Fitting a minibinder to a bacterial cyclophilin-like domain

How can a helical protein hold on to a surface of strands and loops where aromatic rings lie among polar groups? Burying the rings is favorable, but polar atoms buried with them need partners to replace water. That problem is posed here by a bacterial cyclophilin-like domain-containing protein, the target of a 76-residue, two-helix minibinder. Every structure and change in binding below is computed, not measured.

Target sequence: MKLKITIEGNTATAILYNTPTSRDFVTMLPLTVEMDDYANTEKIFYPSRKLSVQDAPKGFNPSVGDITLYAPWGNIALFYKDFGYSNGLISLGKITSGIEYFKVKGKIAVTFELEQ

Starting binder: DDLDEIEAAIARLERRQEILDEEFERELRPIEDDDELDGEEKHERRLRLWRRFWDAAEDIREALRELMRERRLRRQ

Structure prediction before any mutation:
């Protein structure tokens, strides 16, 4: 599944894996949110409802470009730096172009939409 | 040895994160289960709860990042 992502008038692209969590995320699209920096490693936002964690592995080691869900709290995290293995972190997909638009310090307006 | 101490510190922080997550979930449940709240009201309550837990969670994550980096260097 392919995403078009608009950040402050710029365009990024991503793929979403075919998993229960990713399919549930797709049901919320199109989605416009404000994302903010967390721990200087990721942009996060909190969806308006809980996403499915069906069949999710125990954890994940994120890399630059990973789009993830932190299951215990229900936030989406998009990594622009590596971190380390994190229990409860679920991979949704990965940025394929335009990661640089997420490295802007501070809050950003982001629109996620499924590309047809 | 030093690696054993780092592993123990990581385990303690991971346990603290688990406790924090359990507390968050315990406070979240009554918001989710309240039939008197509509979807927008539930979301506003969830956001306030997330904000209350934010600083403690960020502190744990930062400390874990530092220890995991140190562990990686020592395993080389």
């Amino acid at each position: 599944m392919k995403l078009k992502i608009t950040i402050e008038g710029n365009t990024a692209t991503a793929i979403l894996y075919n998993t229960p969590t990713s399919r549930d995320f797709v049901t919320m699209l199109p989605l416009t949110v404000e994302m903010d920096d967390y721990a200087n490693t990721e942009k996060i936002f909190y969806p308006s409802r809980k996403l499915s964690v069906q069949d999710a592995p125990k954890g994940f080691n994120p890399s630059v470009g990973d789009i993830t869900l932190y299951a215990p709290w229900g936030n989406i995290a998009l990594f622009y730096k590596d971190f380390g293995y994190s229990n409860g972190l679920i991979s949704l997909g990965k940025i394929t172009s335009g990661i640089e638009y997420f490295k802007v310090k501070g809050k950003i307006a982001v629109t996620f939409e499924l590309e047809q | 040895d030093d690696l054993d101490e780092i592993e123990a510190a990581i385990a303690r922080l991971e346990r603290r994160q688990e406790i924090l997550d359990e507390e968050f979930e315990r406070e979240l449940r009554p918001i989710e289960d309240d039939d008197e709240l509509d979807g927008e009201e539930k979301h506003e309550r969830r956001l306030r709860l997330w904000r209350r837990f934010w600083d403690a969670a960020e502190d744990i994550r930062e400390a874990l990042r530092e220890l995991m980096r140190e562990r990686r260097l020592r395993r080389q």

Each mutant is made from, and compared with, the best binder so far, called the working design. All mutations are in the binder.

Problem. Phe24, in the first helix, rests against target Trp73. What does Phe24Ser do?

Solution. The predicted effect is negative, and no reliable pose emerges. Serine is probably too small and polar to cover the indole ring.

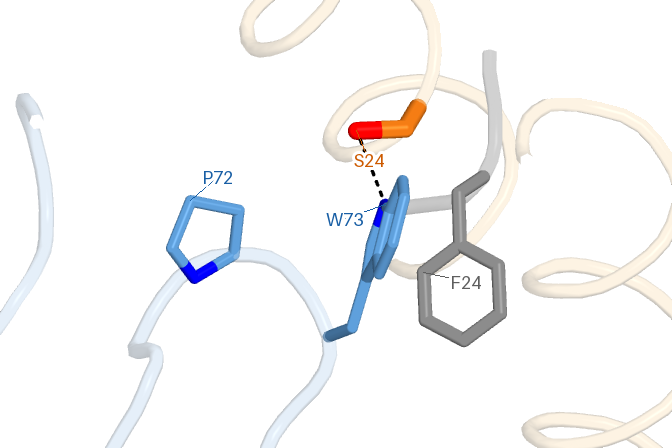
Phe24Ser near target Pro72 and Trp73, with the old side chain gray, the new one orange and target residues blue. In every panel, a dashed line is a polar contact in that particular model; the description keeps to bonds found in a majority of the models.

Problem. Asp21 hydrogen-bonds to target Tyr70 and Trp73 and touches Pro72. In the second helix, Phe53 and Ala57 both meet target Trp73, and Ala57's backbone hydrogen-bonds to target Tyr38. How do Asp21Tyr, Phe53Tyr and Ala57Gly fare together?

Solution. This mutant is predicted to bind far more weakly, with no trustworthy placement. Lost hydrogen bonds or a glycine-loosened helix could contribute, but the mutations cannot be separated.

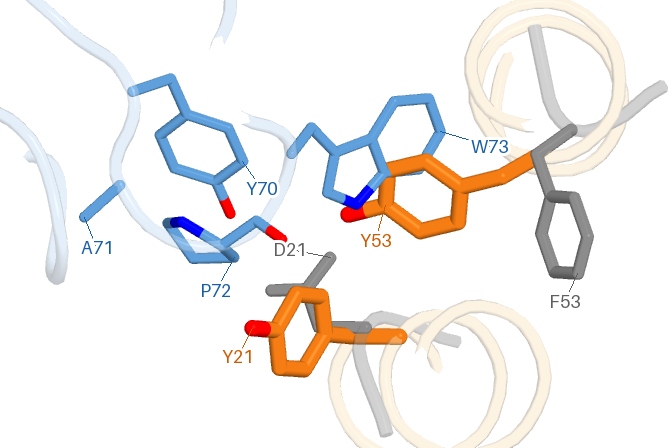
Asp21Tyr and Phe53Tyr, laid onto the earlier pose, near target Tyr70, Pro72 and Trp73.

Problem. What if Asp21Met alone replaces that hydrogen-bonding partner of target Tyr70 and Trp73?

Solution. Weaker binding is predicted, and the pose is uncertain. Methionine is unlikely to satisfy the hydroxyl and indole NH as a carboxylate can.

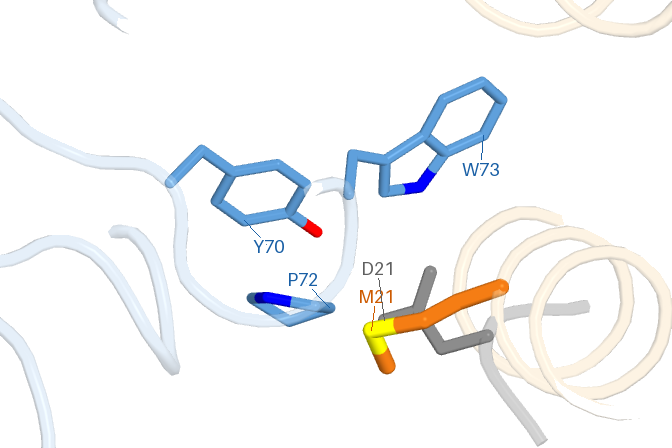
Asp21Met beside target Tyr70, Pro72 and Trp73.

Problem. Ala57 sits against target Tyr38 and Trp73. What follows from Ala57Ile?

Solution. The predicted effect is negative, with no dependable pose. A branched side chain may not fit where the helix approaches these rings.

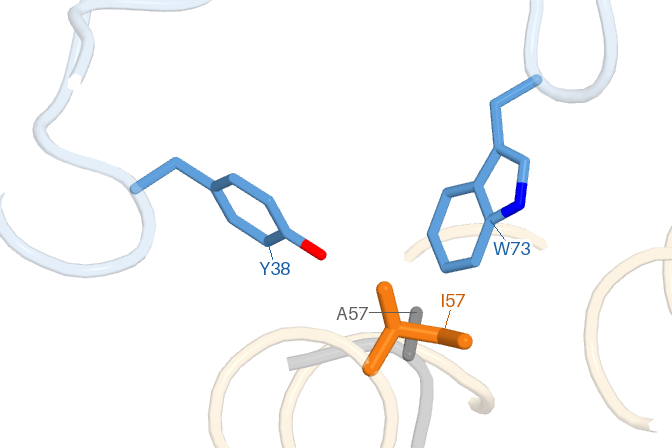
Ala57Ile with target Tyr38 and Trp73.

Problem. Leucine branches farther from the backbone. How does Ala57Leu fare by the same target rings?

Solution. It too is predicted to bind more weakly and has no convincing pose, suggesting that bulk matters more than branch position.

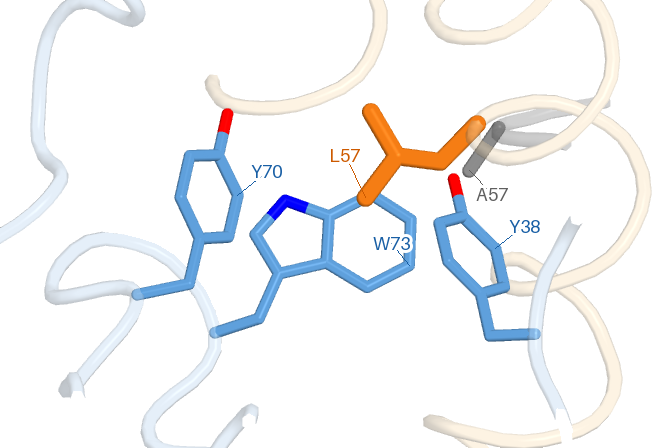
Ala57Leu with target Tyr38, Tyr70 and Trp73.

Problem. Met68, late in the second helix, touches target Gly84. What does Met68Phe do?

Solution. The predicted effect is positive, and this becomes the working design. Phe68 covers target Phe83 as well as Gly84, and binder Leu64 now reaches Phe83 too. A flat ring plausibly suits a loop where glycine leaves the backbone exposed.

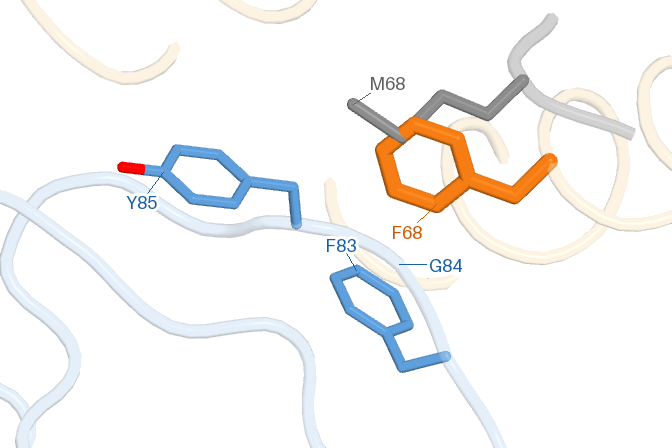
Met68Phe by target Phe83, Gly84 and Tyr85.

Problem. Phe24His puts a different ring in place of the one against target Trp73. What happens?

Solution. The mutant is predicted to bind more weakly. His24 still touches Trp73, but binder Trp50 loses its packing on target Asn75. Taken with serine, this suggests that the position favors a large nonpolar face.

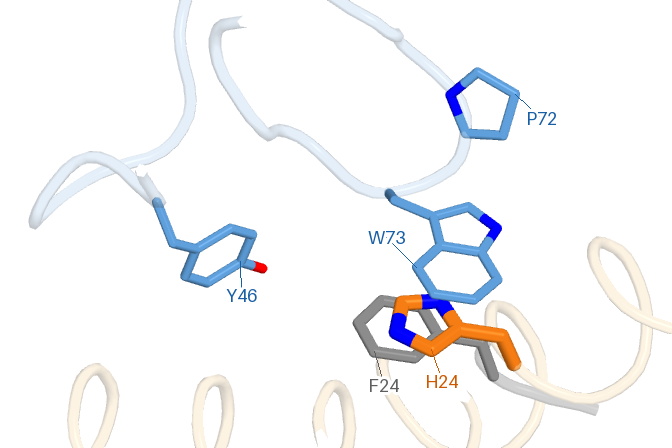
Phe24His near target Tyr46, Pro72 and Trp73.

Problem. Arg65 hydrogen-bonds to target Thr41, lies against Thr41 and Phe83, and is near the like-charged Lys81. What is the effect of Arg65Lys?

Solution. It is negative in the prediction. Lys65 keeps the packing but hydrogen-bonds to the target Ala39 backbone instead. Binder Glu58 loses packing on Ala39, and binder Arg72 its bond to target Phe83. Arginine's broad guanidinium may organize this region better.

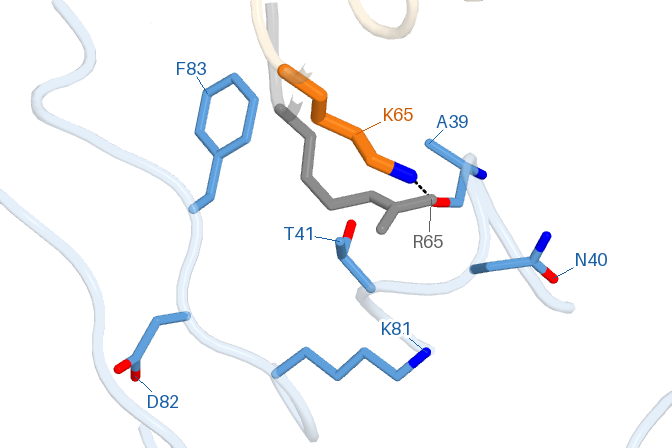
Arg65Lys among target Ala39, Thr41, Lys81 and Phe83.

Problem. Arg61 forms a salt bridge with target Glu42 amid Tyr38, Ala39, Phe79 and Phe83. How does Arg61His fare?

Solution. It is predicted to bind far more tightly and becomes the working design. His61 touches and hydrogen-bonds to Glu42, keeping the other contacts except Phe79. Binder Arg65 gains packing on target Lys81, while binder Glu62 loses it on Ala39. A compact ring may satisfy the acid at less cost than confining a flexible, charged chain.

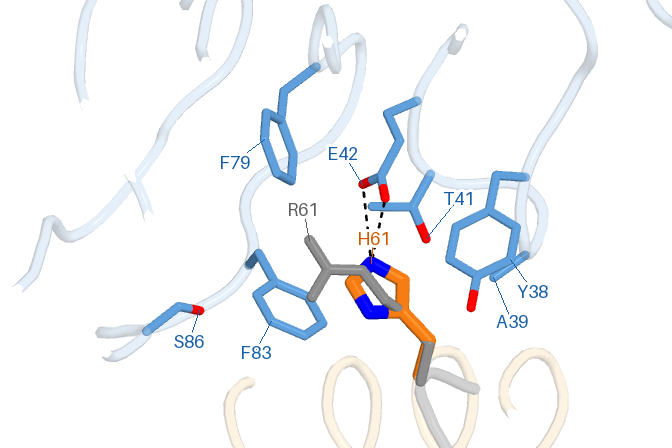
Arg61His among target Tyr38, Ala39, Glu42, Phe79 and Phe83.

Problem. Loop residue Glu36 has no lasting target contact. Arg46 lies on target Tyr46 and hydrogen-bonds to the Ser48 backbone, while Trp50 spans target Ile44, Phe45, Tyr46, Trp73 and Asn75. What do Glu36Ser, Arg46Lys and Trp50Phe do together?

Solution. The predicted effect is negative. Ser36 stays clear, Lys46 lacks the Ser48 bond, and Phe50 misses Phe45. Binder Leu20 gains contact with target Trp73, and binder Ala57 a backbone bond to Tyr38. The smaller ring may cover too little, though no mutation is isolated.

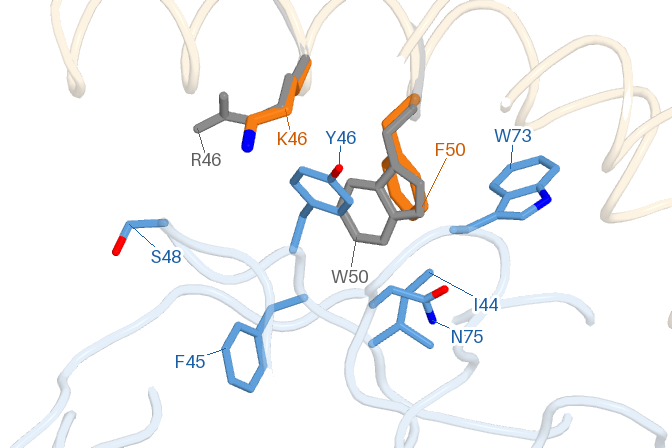
Trp50Phe and Arg46Lys near target Ile44, Phe45, Tyr46, Ser48, Trp73 and Asn75.

Problem. What if Arg46Met replaces the binder arginine that meets target Tyr46 and Ser48?

Solution. Binding is predicted to weaken. Met46 holds no lasting contact, binder Trp50 loses target Phe45, and binder Arg65 loses target Lys81, although the same Leu20 and Ala57 contacts appear. A positive charge may help hold this side chain by the tyrosine ring.

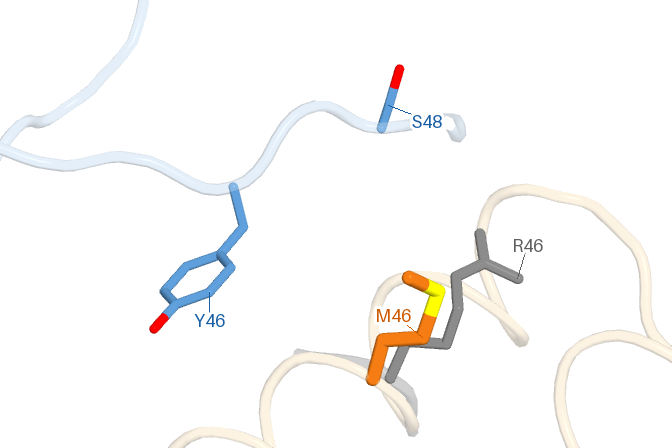
Arg46Met by target Tyr46 and Ser48.

Problem. Glu25 makes no persistent target contact, Arg46 meets target Tyr46 and Ser48, and Trp54 lies on target Asp36, Tyr38 and Ile44. What comes of Glu25Arg, Arg46Lys and Trp54Val?

Solution. The predicted effect is strongly positive, and all three enter the working design. Arg25 stays clear, and Lys46 keeps only Tyr46. Val54 trades Asp36 for Trp73, and binder Ala57 regains its backbone bond to Tyr38. Less bulk may let the helix settle, but credit belongs to the combination.

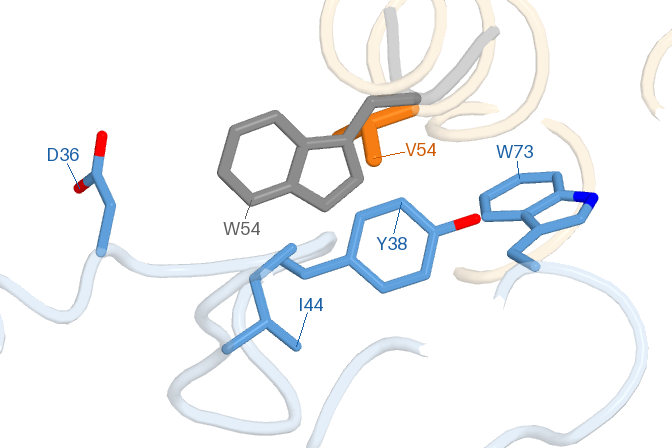
Trp54Val among target Asp36, Tyr38, Ile44 and Trp73.

Problem. Binder Lys46 rests on target Tyr46. What does Lys46Phe do?

Solution. Much weaker binding is predicted. The pose shifts, putting Phe46 on target Val26; binder Asp21 loses packing on target Tyr70 and Pro72, and binder Trp50 on Phe45. As with methionine, a nonpolar group seems a poor substitute for a basic one.

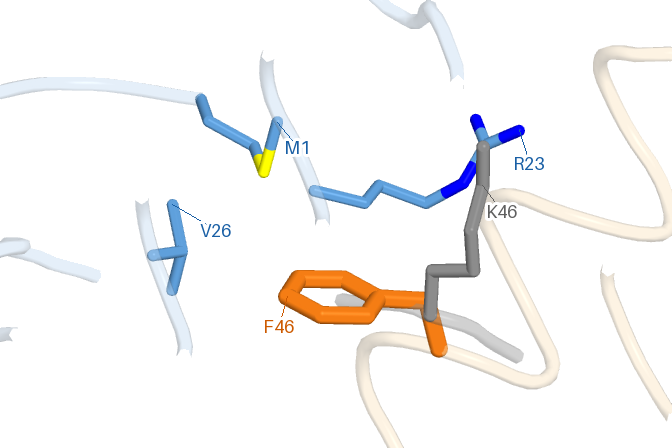
Lys46Phe, with the old binder laid onto the new pose, near target Met1, Arg23 and Val26.

Problem. Arg72, near the binder's C-terminus, hydrogen-bonds to the target Phe83 backbone. How does Arg72Ile fare?

Solution. The predicted effect is strongly negative. Ile72 makes no stable contact, probably because its short hydrocarbon side chain cannot donate that bond.

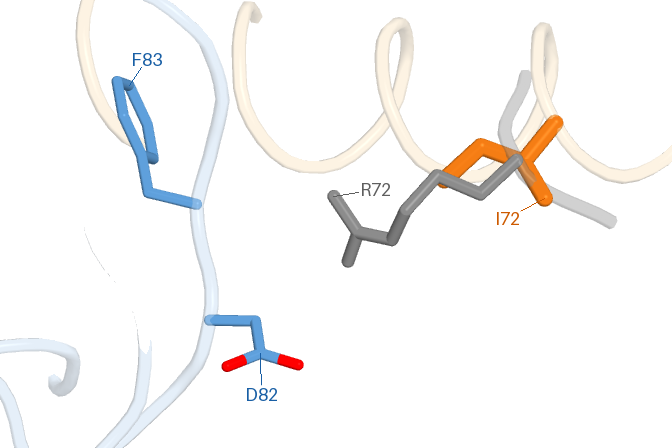
Arg72Ile near target Asp82 and Phe83.

Problem. Ala57 still adjoins target Tyr38 and Trp73, but its neighbor at 54 is now valine. What does Ala57Leu do here?

Solution. The mutant is predicted to bind much more weakly and cannot be placed reliably. The smaller neighbor apparently frees no usable room.

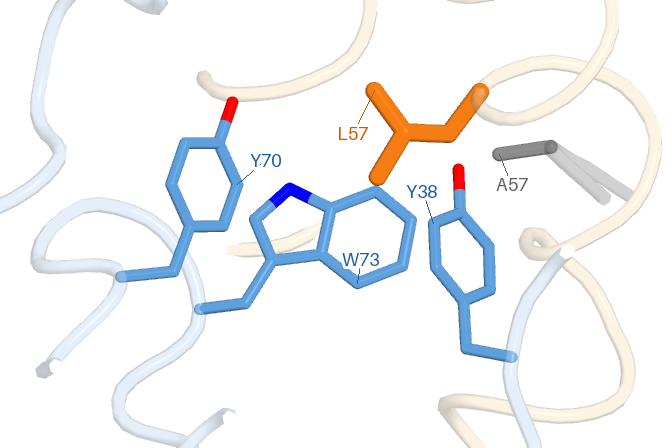
Ala57Leu near target Tyr38, Tyr70 and Trp73.

Problem. Glu14 grazes target Tyr85, Phe53 lies on target Trp73, and Glu62 brushes target Ala39 and Asn40. What about Glu14Ser, Phe53Trp and Glu62Asp together?

Solution. The predicted effect is about neutral, so the working design stays. Ser14 loses touch, Trp53 keeps Trp73, and Asp62 only skims Ala39. The acids seem peripheral and either ring may serve, though opposing effects could cancel.

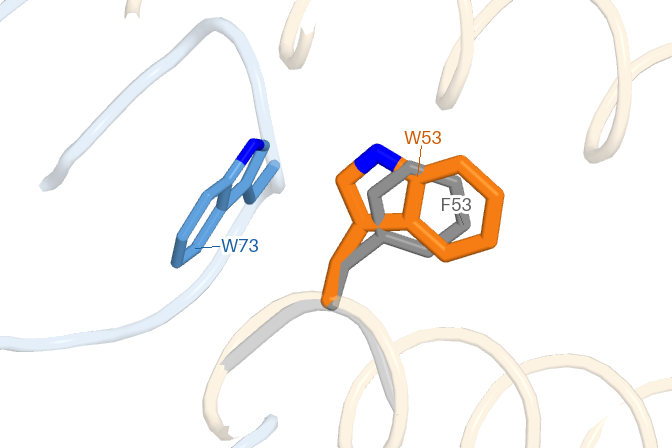
Phe53Trp against target Trp73.

Problem. Phe68 covers target Phe83 and Gly84. What follows from Phe68Val?

Solution. A large negative effect is predicted. Val68 loses steady contact with the loop. Together with methionine, this suggests that both reach and a broad face count.

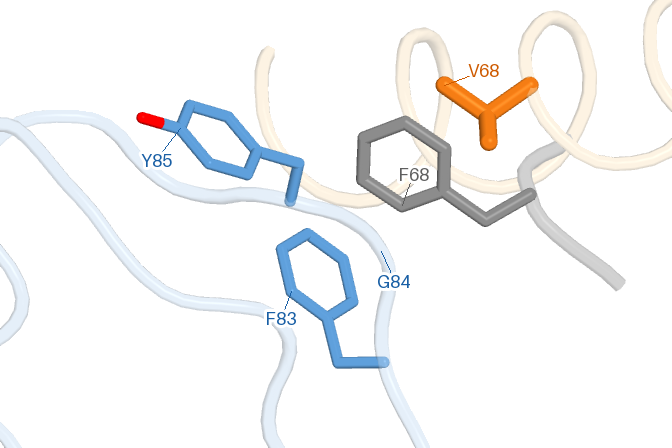
Phe68Val by target Phe83, Gly84 and Tyr85.

Problem. His61 hydrogen-bonds to target Glu42 beside Tyr38, Ala39 and Phe83. What does His61Tyr do?

Solution. It is predicted to bind far more weakly. Tyr61 keeps these contacts and adds Thr41, and binder Leu20 and Asp21 gain packing on target Trp73. However, binder His43, Lys46 and Trp50 lose target Ser48, Tyr46 and Phe45, respectively. The longer side chain may lever the helix's other end away.

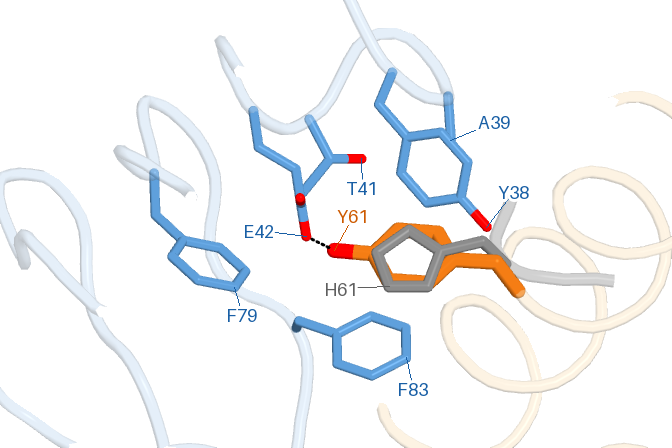
His61Tyr among target Tyr38, Ala39, Thr41, Glu42 and Phe83.

The best design overall carries Glu25Arg, Arg46Lys, Trp54Val, Arg61His and Met68Phe. It is predicted to bind far more tightly than the starting binder, with a confidently modelled interface.

Final binder: DDLDEIEAAIARLERRQEILDEEFRRELRPIEDDDELDGEEKHERKLRLWRRFVDAAEDIHEALRELFRERRLRRQ

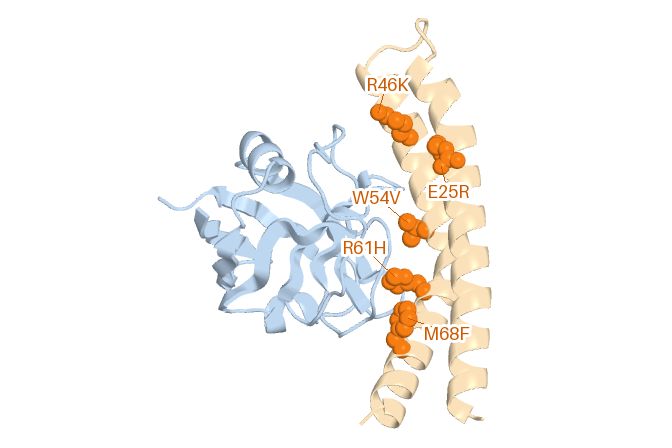
The final complex, with the target pale blue, the binder pale orange and mutated side chains as orange spheres.

Around target Trp73, the predictions favor phenylalanine at binder position 24, an aromatic at 53, a small alanine at 57, and aspartate at 21 to hydrogen-bond with Trp73 and Tyr70. Near target Ile44 and Tyr46, they favor a basic residue at 46, with tryptophan at 50 and valine at 54, although those two were changed only in combinations. They favor a compact histidine at 61 for target Glu42, arginine at 65 for Thr41, and phenylalanine at 68 with arginine at 72 for the Phe83 loop.

They disfavor bulk at 57, long side chains at 61, small polar ones at 24, a short one at 68, and nonpolar replacements at 21, 46 and 72.